A binder at this site on Cmr5, a CRISPR type III-B/RAMP module-associated protein from the TACK group, has to reconcile two kinds of chemistry. Hydrophobic side chains that favor burial lie among glutamates that need water or a polar partner, across a surface of loops and helices. The binder here is a nanobody (VHH). All structures and outcomes are computational predictions, and none has been checked by experiment.

Target sequence: MPQMIEEKDILDLAARIAVQARIDGVERSQMENLLASVETSSDPKMSPYFVTLYAYSRVGRKEMGEKTAALIHEAMNKLYEAGCEREEVRKLLGLAKWVYESFEEKELKEEKEGKEELTKVLREIINDVLKRRKTDTRNLTFRDTLEIIRAFREKASKLKSKG

Starting nanobody: QVQLVESGGGLVQAGGSLRLSCAASGRTSSLKVMGWFRQAPGKERESVAAISLSRGATHYADSVKGRFTISRDNSKNTVYLQMNSLKPEDTAVYYCAAKEKVLGVGPEDFDYWGQGTQVTVSS

Predicted starting complex, target first:
């Protein structure tokens, strides 16, 4: 029997997608296109299917990681089964974009070495949190993700001060 | 607007069963979720169960899981609450409620309310 979804569940799903997208190296433009795909269908009930199709269409083009696409597919299935439509899909993907963007630092991103160091630092923080929680991205909570964000902001701040 | 009318309440011995019904009328096409709340004297109104009118996804309070079942007919205008293995602590006024948005199961999330039906479970 499918269960109804609450806002807390949407936050968790959004966080999982965003964190996995960073692990898989999904570019910001693809996160933007993913959100835009919500609007493709004229029928709001079909948004989960169009988003899922968009995500998989990017896997073979190496623009969307397989694990990221699988999490998107899982999230869209959960929304669909709960009776969610375009509005809830848009909320989830908008939140995923915000979480994804929380792992950026403009001053460091503009330099190749700074971008590479930020990516390395983020992956280390994610791996540490997942190990301590004895979990993986598929079971990550939004609360765990806030810990990742805070740790990332601290490290990014220190890297700026050394530049 | 939307009107909700409950029926099926009453007095029952502990261990017994009751089936509540809620019929929705008026501008019902925008409704996405219907559910049941209850309020015992001196307590806050609490969620009991809810069901999505589109695909039948459900929510149950922990205190009623396994004992209560929410369902709907094919028309989506009537929902039922089958209450089995009733306990004295289930005694309350039961309210039908409905809303036009999918998310949320708390009383603050619901737009329309019935007048309530008394359920009394004697020990």
């Amino acid at each position: 029997m499918p269960q109804m979804i609450e806002e807390k569940d949407i936050l968790d799903l959004a966080a999982r997608i965003a964190v996995q997208a960073r692990i898989d190296g999904v570019e910001r433009s693809q996160m933007e296109n993913l959100l835009a795909s919500v609007e493709t269908s004229s029928d709001p009930k079909m948004s989960p299917y169009f988003v899922t199709l968009y995500a998989y269409s990017r896997v073979g083009r190496k623009e969307m990681g397989e694990k990221t696409a699988a999490l998107i597919h899982e999230a869209m299935n959960k929304l669909y089964e709960a009776g969610c439509e375009r509005e809830e899909v848009r909320k989830l993907l908008g939140l995923a974009k915000w979480v994804y963007e929380s792992f950026e630092e403009k001053e460091l991103k503009e330099e190749k070495e700074g971008k590479e160091e930020l990516t390395k630092v983020l992956r280390e923080i994610i791996n540490d949190v997942l190990k301590r929680r004895k979990t993986d991205t598929r079971n990550l909570t939004f609360r765990d993700t806030l810990e990742i964000i805070r740790a990332f902001r601290e490290k990014a701040s220190k890297l700026k001060s050394k530049g | 607007q939307v009107q909700l009318v409950e029926s099926g309440g009453g007095l029952v011995q502990a261990g017994g069963s009751l089936r509540l019904s809620c019929a929705a009328s008026g501008r019902t096409s925008s409704l996405k979720v219907m559910g049941w709340f209850r309020q015992a004297p001196g307590k806050e109104r609490e969620s009991v169960a809810a069901i999505s009118l589109s695909r039948g996804a459900t929510h149950y309070a922990d205190s009623v899981k396994g004992r209560f079942t929410i369902s709907r007919d094919n028309s989506k205008n009537t929902v039922y609450l089958q209450m089995n293995s009733l306990k004295p602590e289930d005694t309350a006024v039961y309210y039908c409620a409905a809303k036009e948005k999918v998310l949320g199961v708390g009383p603050e999330d619901f737009d329309y309310w019935g007048q309530g039906t008394q359920v009394t479970v004697s020990s």

Residues are numbered sequentially along each chain, without an antibody numbering scheme. The starting design is the first running best.

## Arginine at 54

In the binder's CDR2, S54 only grazes target G83. What does S54->R do?

The variant performs about the same in silico and is not kept. R54 lies against target K45 and forms a salt bridge with E85, while binder R55 gains one with E81. However, binder K32 loses its bridge to E85, so the gains may be largely an exchange of partners.

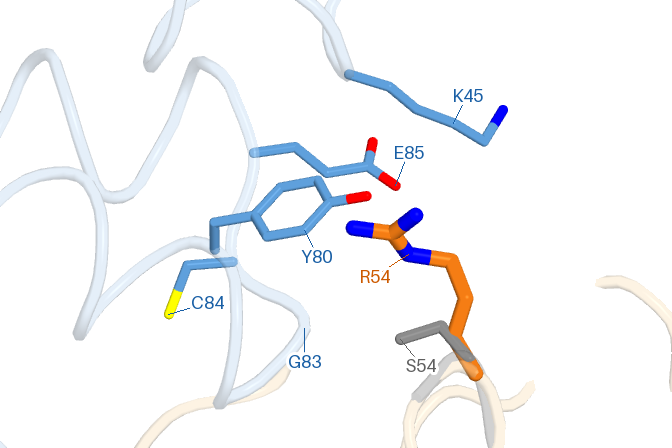
S54->R is shown near target K45, G83 and E85, with the old side chain gray, the new one orange and target residues blue. Only one of the repeated predictions is pictured each time, with dashes for its possible hydrogen bonds; only those that persist from model to model count as bonds in the text.

## Leucine at 58

Binder T58, also in CDR2, makes backbone-to-backbone hydrogen bonds with target P2 and M4. Does T58->L matter?

It is expected to make little difference, and T58 stays. Leucine keeps those bonds and reaches target M1. Binder G104 gains a backbone bond with target I5, and V105 meets M4. These additions bring no evident benefit, perhaps because the backbone does the main work at 58.

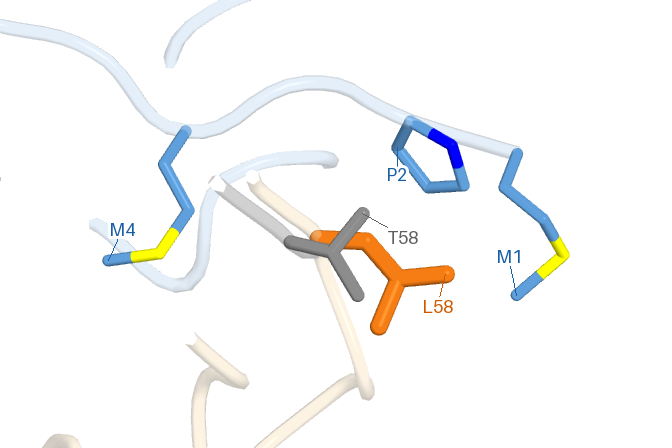
T58->L is shown with target M1, P2 and M4.

## Positions 33 and 103

Binder V33 in CDR1 rests on target M4, and L103 in CDR3 sits against I5, I10 and E88. How does V33->G + L103->F fare?

By the model, it is much less likely to bind, and no reliable complex emerges. Glycine may uncover M4, or phenylalanine may fit poorly where leucine sat. The pair cannot separate these possibilities.

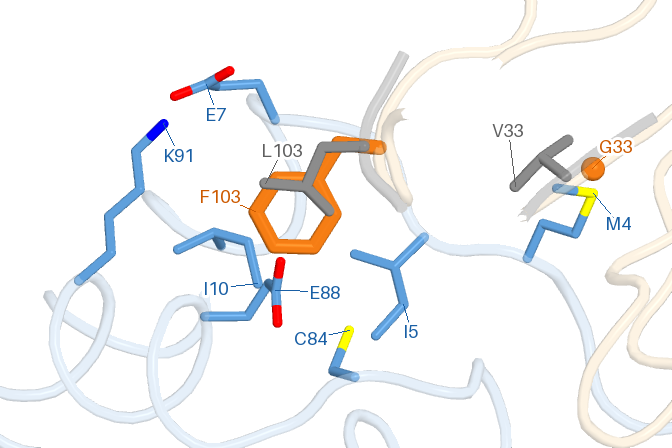
V33->G + L103->F is shown with target M4, I5, I10 and E88.

## Positions 54 and 103

Binder S54 skims target G83, while L103 covers I5, I10 and E88. What follows from S54->T + L103->N?

The pair is predicted to destabilize the complex severely, leaving its arrangement uncertain. An amide is a poor partner for isoleucines, which makes N103 a plausible cause, though T54 cannot be cleared.

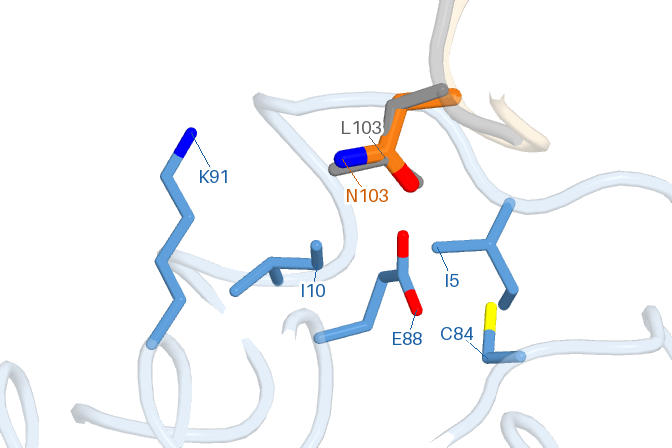
L103->N is shown with target I5, I10 and E88.

## Positions 57 and 58

In CDR2, binder A57 nestles among target P2, Q3, M4 and A82, beside the backbone bonds of T58. What about A57->F + T58->M?

It underperforms badly in silico, with no dependable placement on the target. Methionine retains the backbone groups at 58, so crowding by the ring at 57 is the likelier, though unproven, explanation.

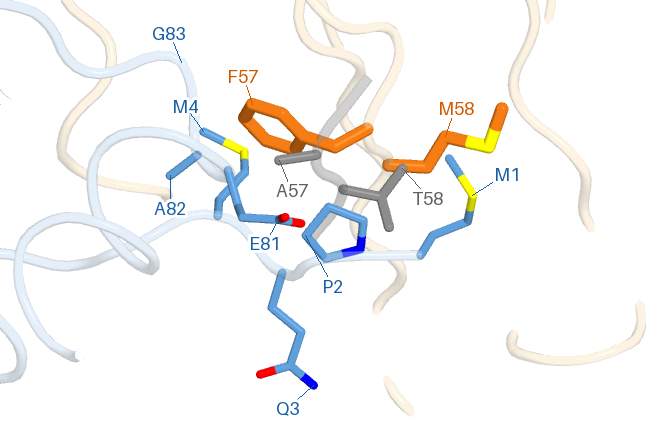
A57->F + T58->M is shown with target P2, Q3, M4 and A82.

## Glutamate at 103

Binder L103 contacts target I5, I10 and E88. What happens with L103->E alone?

This is expected to hurt greatly, and the model cannot settle on a complex. A carboxylate beside isoleucines and an acidic residue probably suffers both loss of water and repulsion. Together with the earlier pairs, this suggests that leucine's shape and hydrophobicity suit the spot.

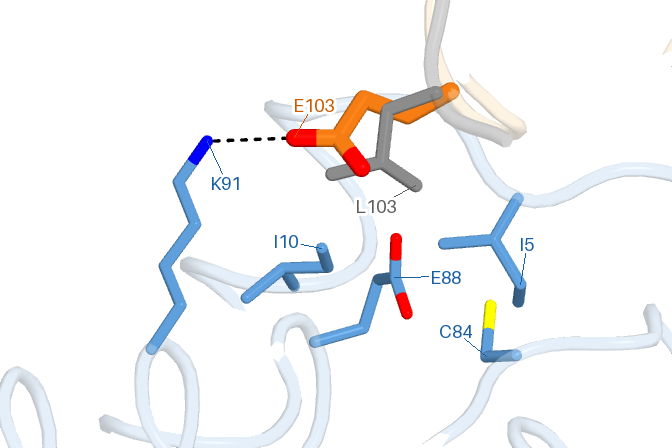
L103->E is shown with target I5, I10 and E88.

## Arginine at 52

Binder S52 in CDR2 lightly brushes target M4, A82 and G83. How does S52->R compare?

The replacement is predicted to destabilize the complex. R52 lies on target G83, hydrogen-bonds to its backbone and forms a salt bridge with E85, but binder V102 loses contact with G83 and C84. The long side chain seems to win its contacts at CDR3's expense.

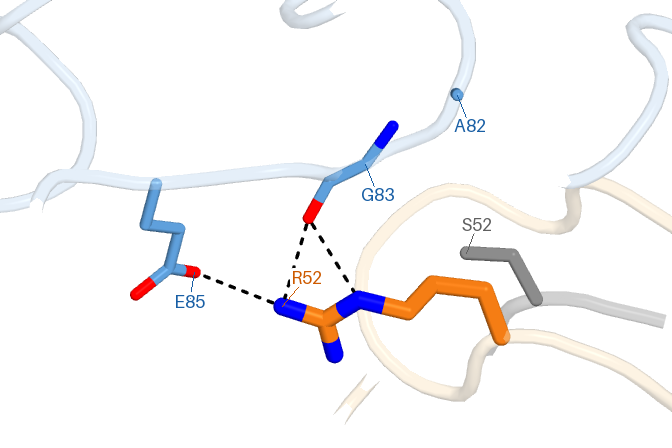
S52->R is shown with target A82, G83 and E85.

## Positions 51 and 102

Binder I51 in CDR2 hardly reaches target M4, while V102 in CDR3 lies over G83, C84 and E88. What does I51->L + V102->K bring?

The model rates it far less likely to bind and offers no trustworthy structure. Despite the nearby glutamates, lysine may be costly to bury against G83 and C84. L51 could also contribute.

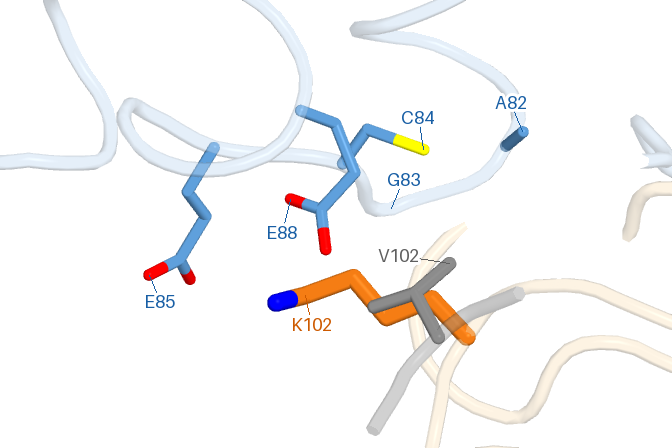
V102->K is shown with target G83, C84 and E88.

## Tyrosine at 57

Binder A57 touches target P2, Q3, M4 and A82. What is the effect of A57->Y alone?

It underperforms by a wide margin in silico, without a convincing docked structure. The space that holds a methyl group is probably too tight for a ring.

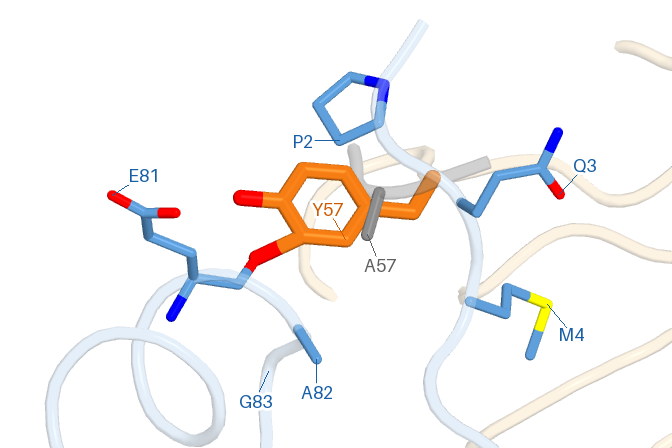
A57->Y is shown with target P2, Q3, M4 and A82.

## Threonine at 52

Binder S52 makes only glancing contact with target M4, A82 and G83. Where does S52->T lead?

The variant outperforms the starting design in silico and becomes the running best. T52 now rests against target M4. Its added methyl group plausibly fills a small gap while preserving the hydroxyl, without arginine's bulk.

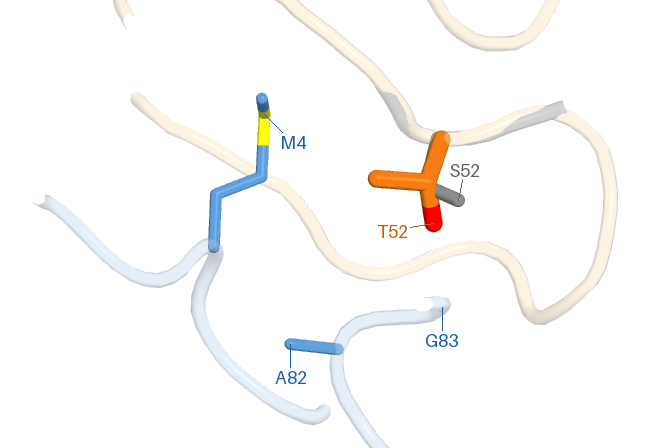
S52->T is shown with target M4, A82 and G83.

## Isoleucine at 52

In the running best, binder T52 leans on target M4. What does T52->I change?

It is expected to hurt considerably, so T52 stays. I52 still touches M4, and the contacts do not explain the drop. The position may need a small side chain, a hydroxyl, or both.

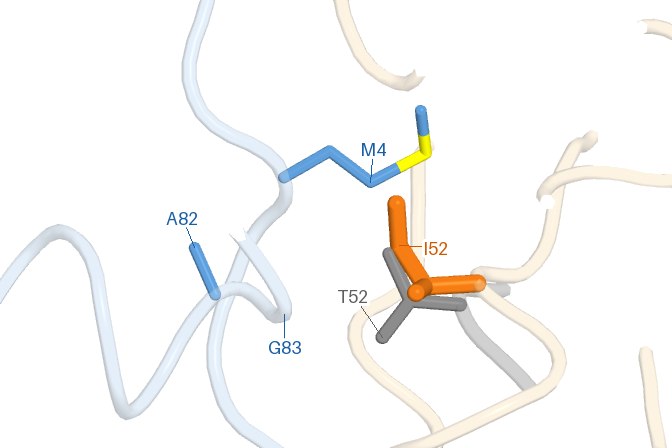
T52->I is shown with target M4, A82 and G83.

## Tryptophan at 57

With T52 in place, binder A57 still sits by target P2, Q3, M4 and A82. How does A57->W do?

A large destabilization of the complex is predicted. W57 keeps those neighbors and adds E81. Binder K32, K101 and L103 gain contacts with target G83, E87 and E6, respectively, but R55 loses a hydrogen bond and its packing with Y80. The indole appears to force an unfavorable rearrangement despite the added contacts.

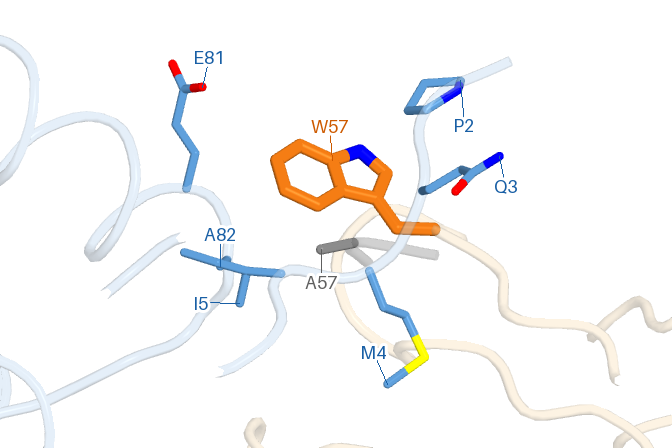
A57->W is shown with target P2, Q3, M4, E81 and A82.

## Positions 51 and 57

Binder I51 is at the fringe of target M4, and A57 meets P2, Q3, M4 and A82. What comes of I51->L + A57->N?

This variant is less likely to bind than the running best, by the model. L51 remains marginal. N57 hydrogen-bonds to the backbone of target E81 but gives up Q3, and binder A50 loses contact with M4. Even asparagine may be too large here, although L51 could share the blame.

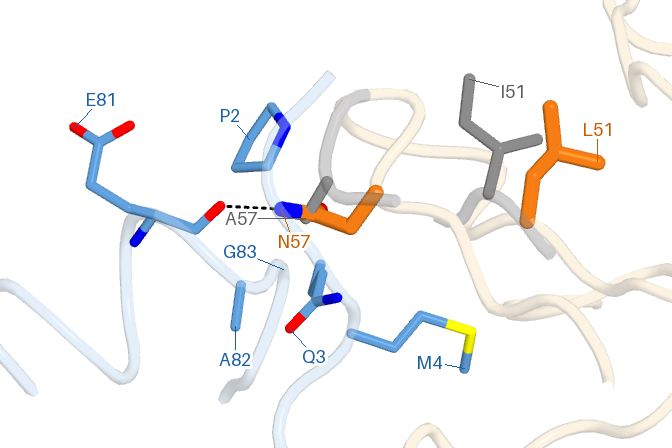
I51->L + A57->N is shown with target P2, Q3, M4, E81 and A82.

## Phenylalanine at 57

Binder A57 lies between target A82 and the P2, Q3 and M4 stretch. What does A57->F do without an accompanying replacement at 58?

It falls far short of the running best in silico, and no credible complex forms in the model. Phenylalanine is thus enough to cause a large loss. As with tyrosine and tryptophan, excess bulk is the likely reason.

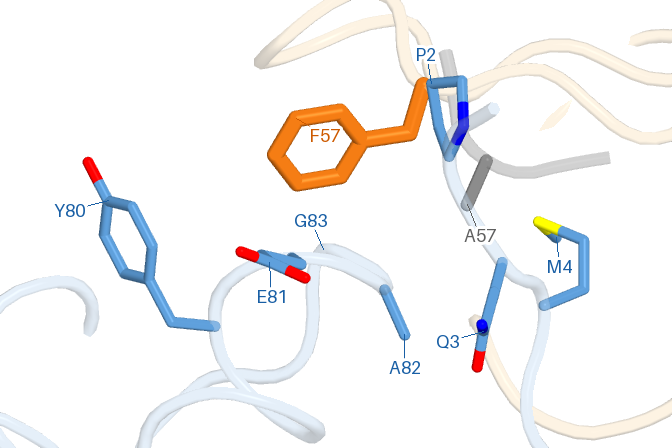
A57->F is shown with target P2, Q3, M4 and A82.

## Positions 54 and 102

In the running best, binder S54 just reaches target G83, and V102 contacts G83 and E88. What results from S54->R + V102->Y?

The pair is predicted to stabilize the complex and becomes the running best. R54 lies along target K45 and G83, hydrogen-bonds to the C84 backbone and forms a salt bridge with E85. Y102 hydrogen-bonds to the backbones of target I5 and A82, and packs against both as well as G83, C84 and E88. Binder L103 leaves I5 and gains E6 and K91, while A50 loses M4 and R55 loses a hydrogen bond to Y80.

Tyrosine may help by spanning the target's two loop segments with a ring that also carries a polar group. R54 alone changed little, but that was without T52, so neither replacement can claim sole credit.

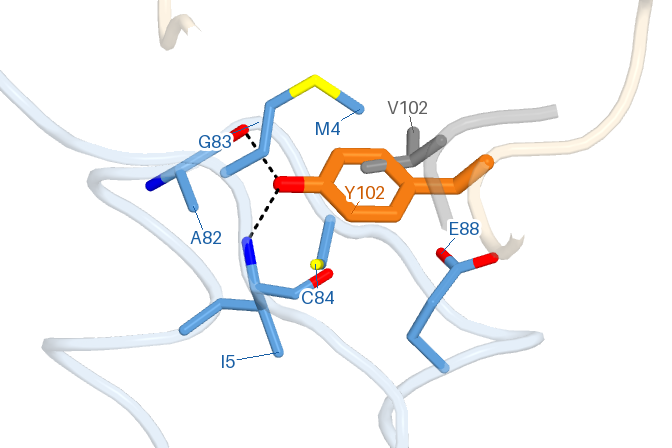
V102->Y is shown with target I5, A82, G83, C84 and E88.

## What the target favors

The best design overall carries S52->T + S54->R + V102->Y. It far outperforms the starting design in silico, with moderate confidence in its predicted interface.

Final nanobody: QVQLVESGGGLVQAGGSLRLSCAASGRTSSLKVMGWFRQAPGKERESVAAITLRRGATHYADSVKGRFTISRDNSKNTVYLQMNSLKPEDTAVYYCAAKEKYLGVGPEDFDYWGQGTQVTVSS

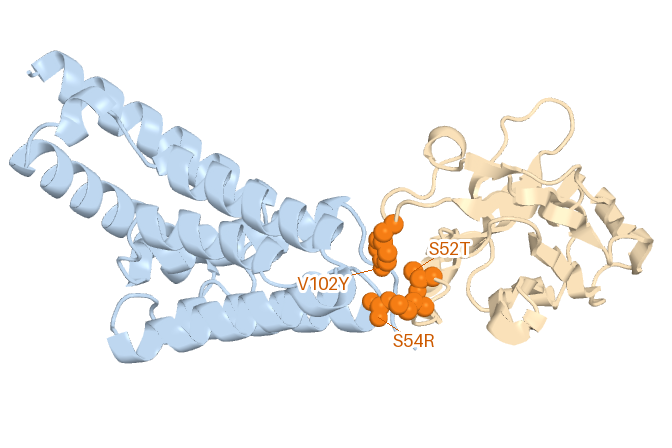
The whole final complex is shown with the target pale blue, the binder pale orange and the side chains that differ from the start as orange spheres.

The predictions favor close packing around target M4, supplied by binder V33, T52, A57 and H59, with backbone pairing at 58, where threonine or leucine serves. They favor threonine at 52, alanine at 57 and leucine at 103, near target I10. Tyrosine at 102, together with arginine at 54, suits the loop around target G83. Binder K32, R54, R55 and K101 offer positive charges to target E81, E85 and E87, though a new salt bridge alone does not ensure a gain.

They disfavor aromatic rings at 57, arginine or isoleucine at 52, and glutamate at 103. Asparagine at 57, lysine at 102, and phenylalanine or asparagine at 103 are also suspect, but only on the evidence of paired replacements.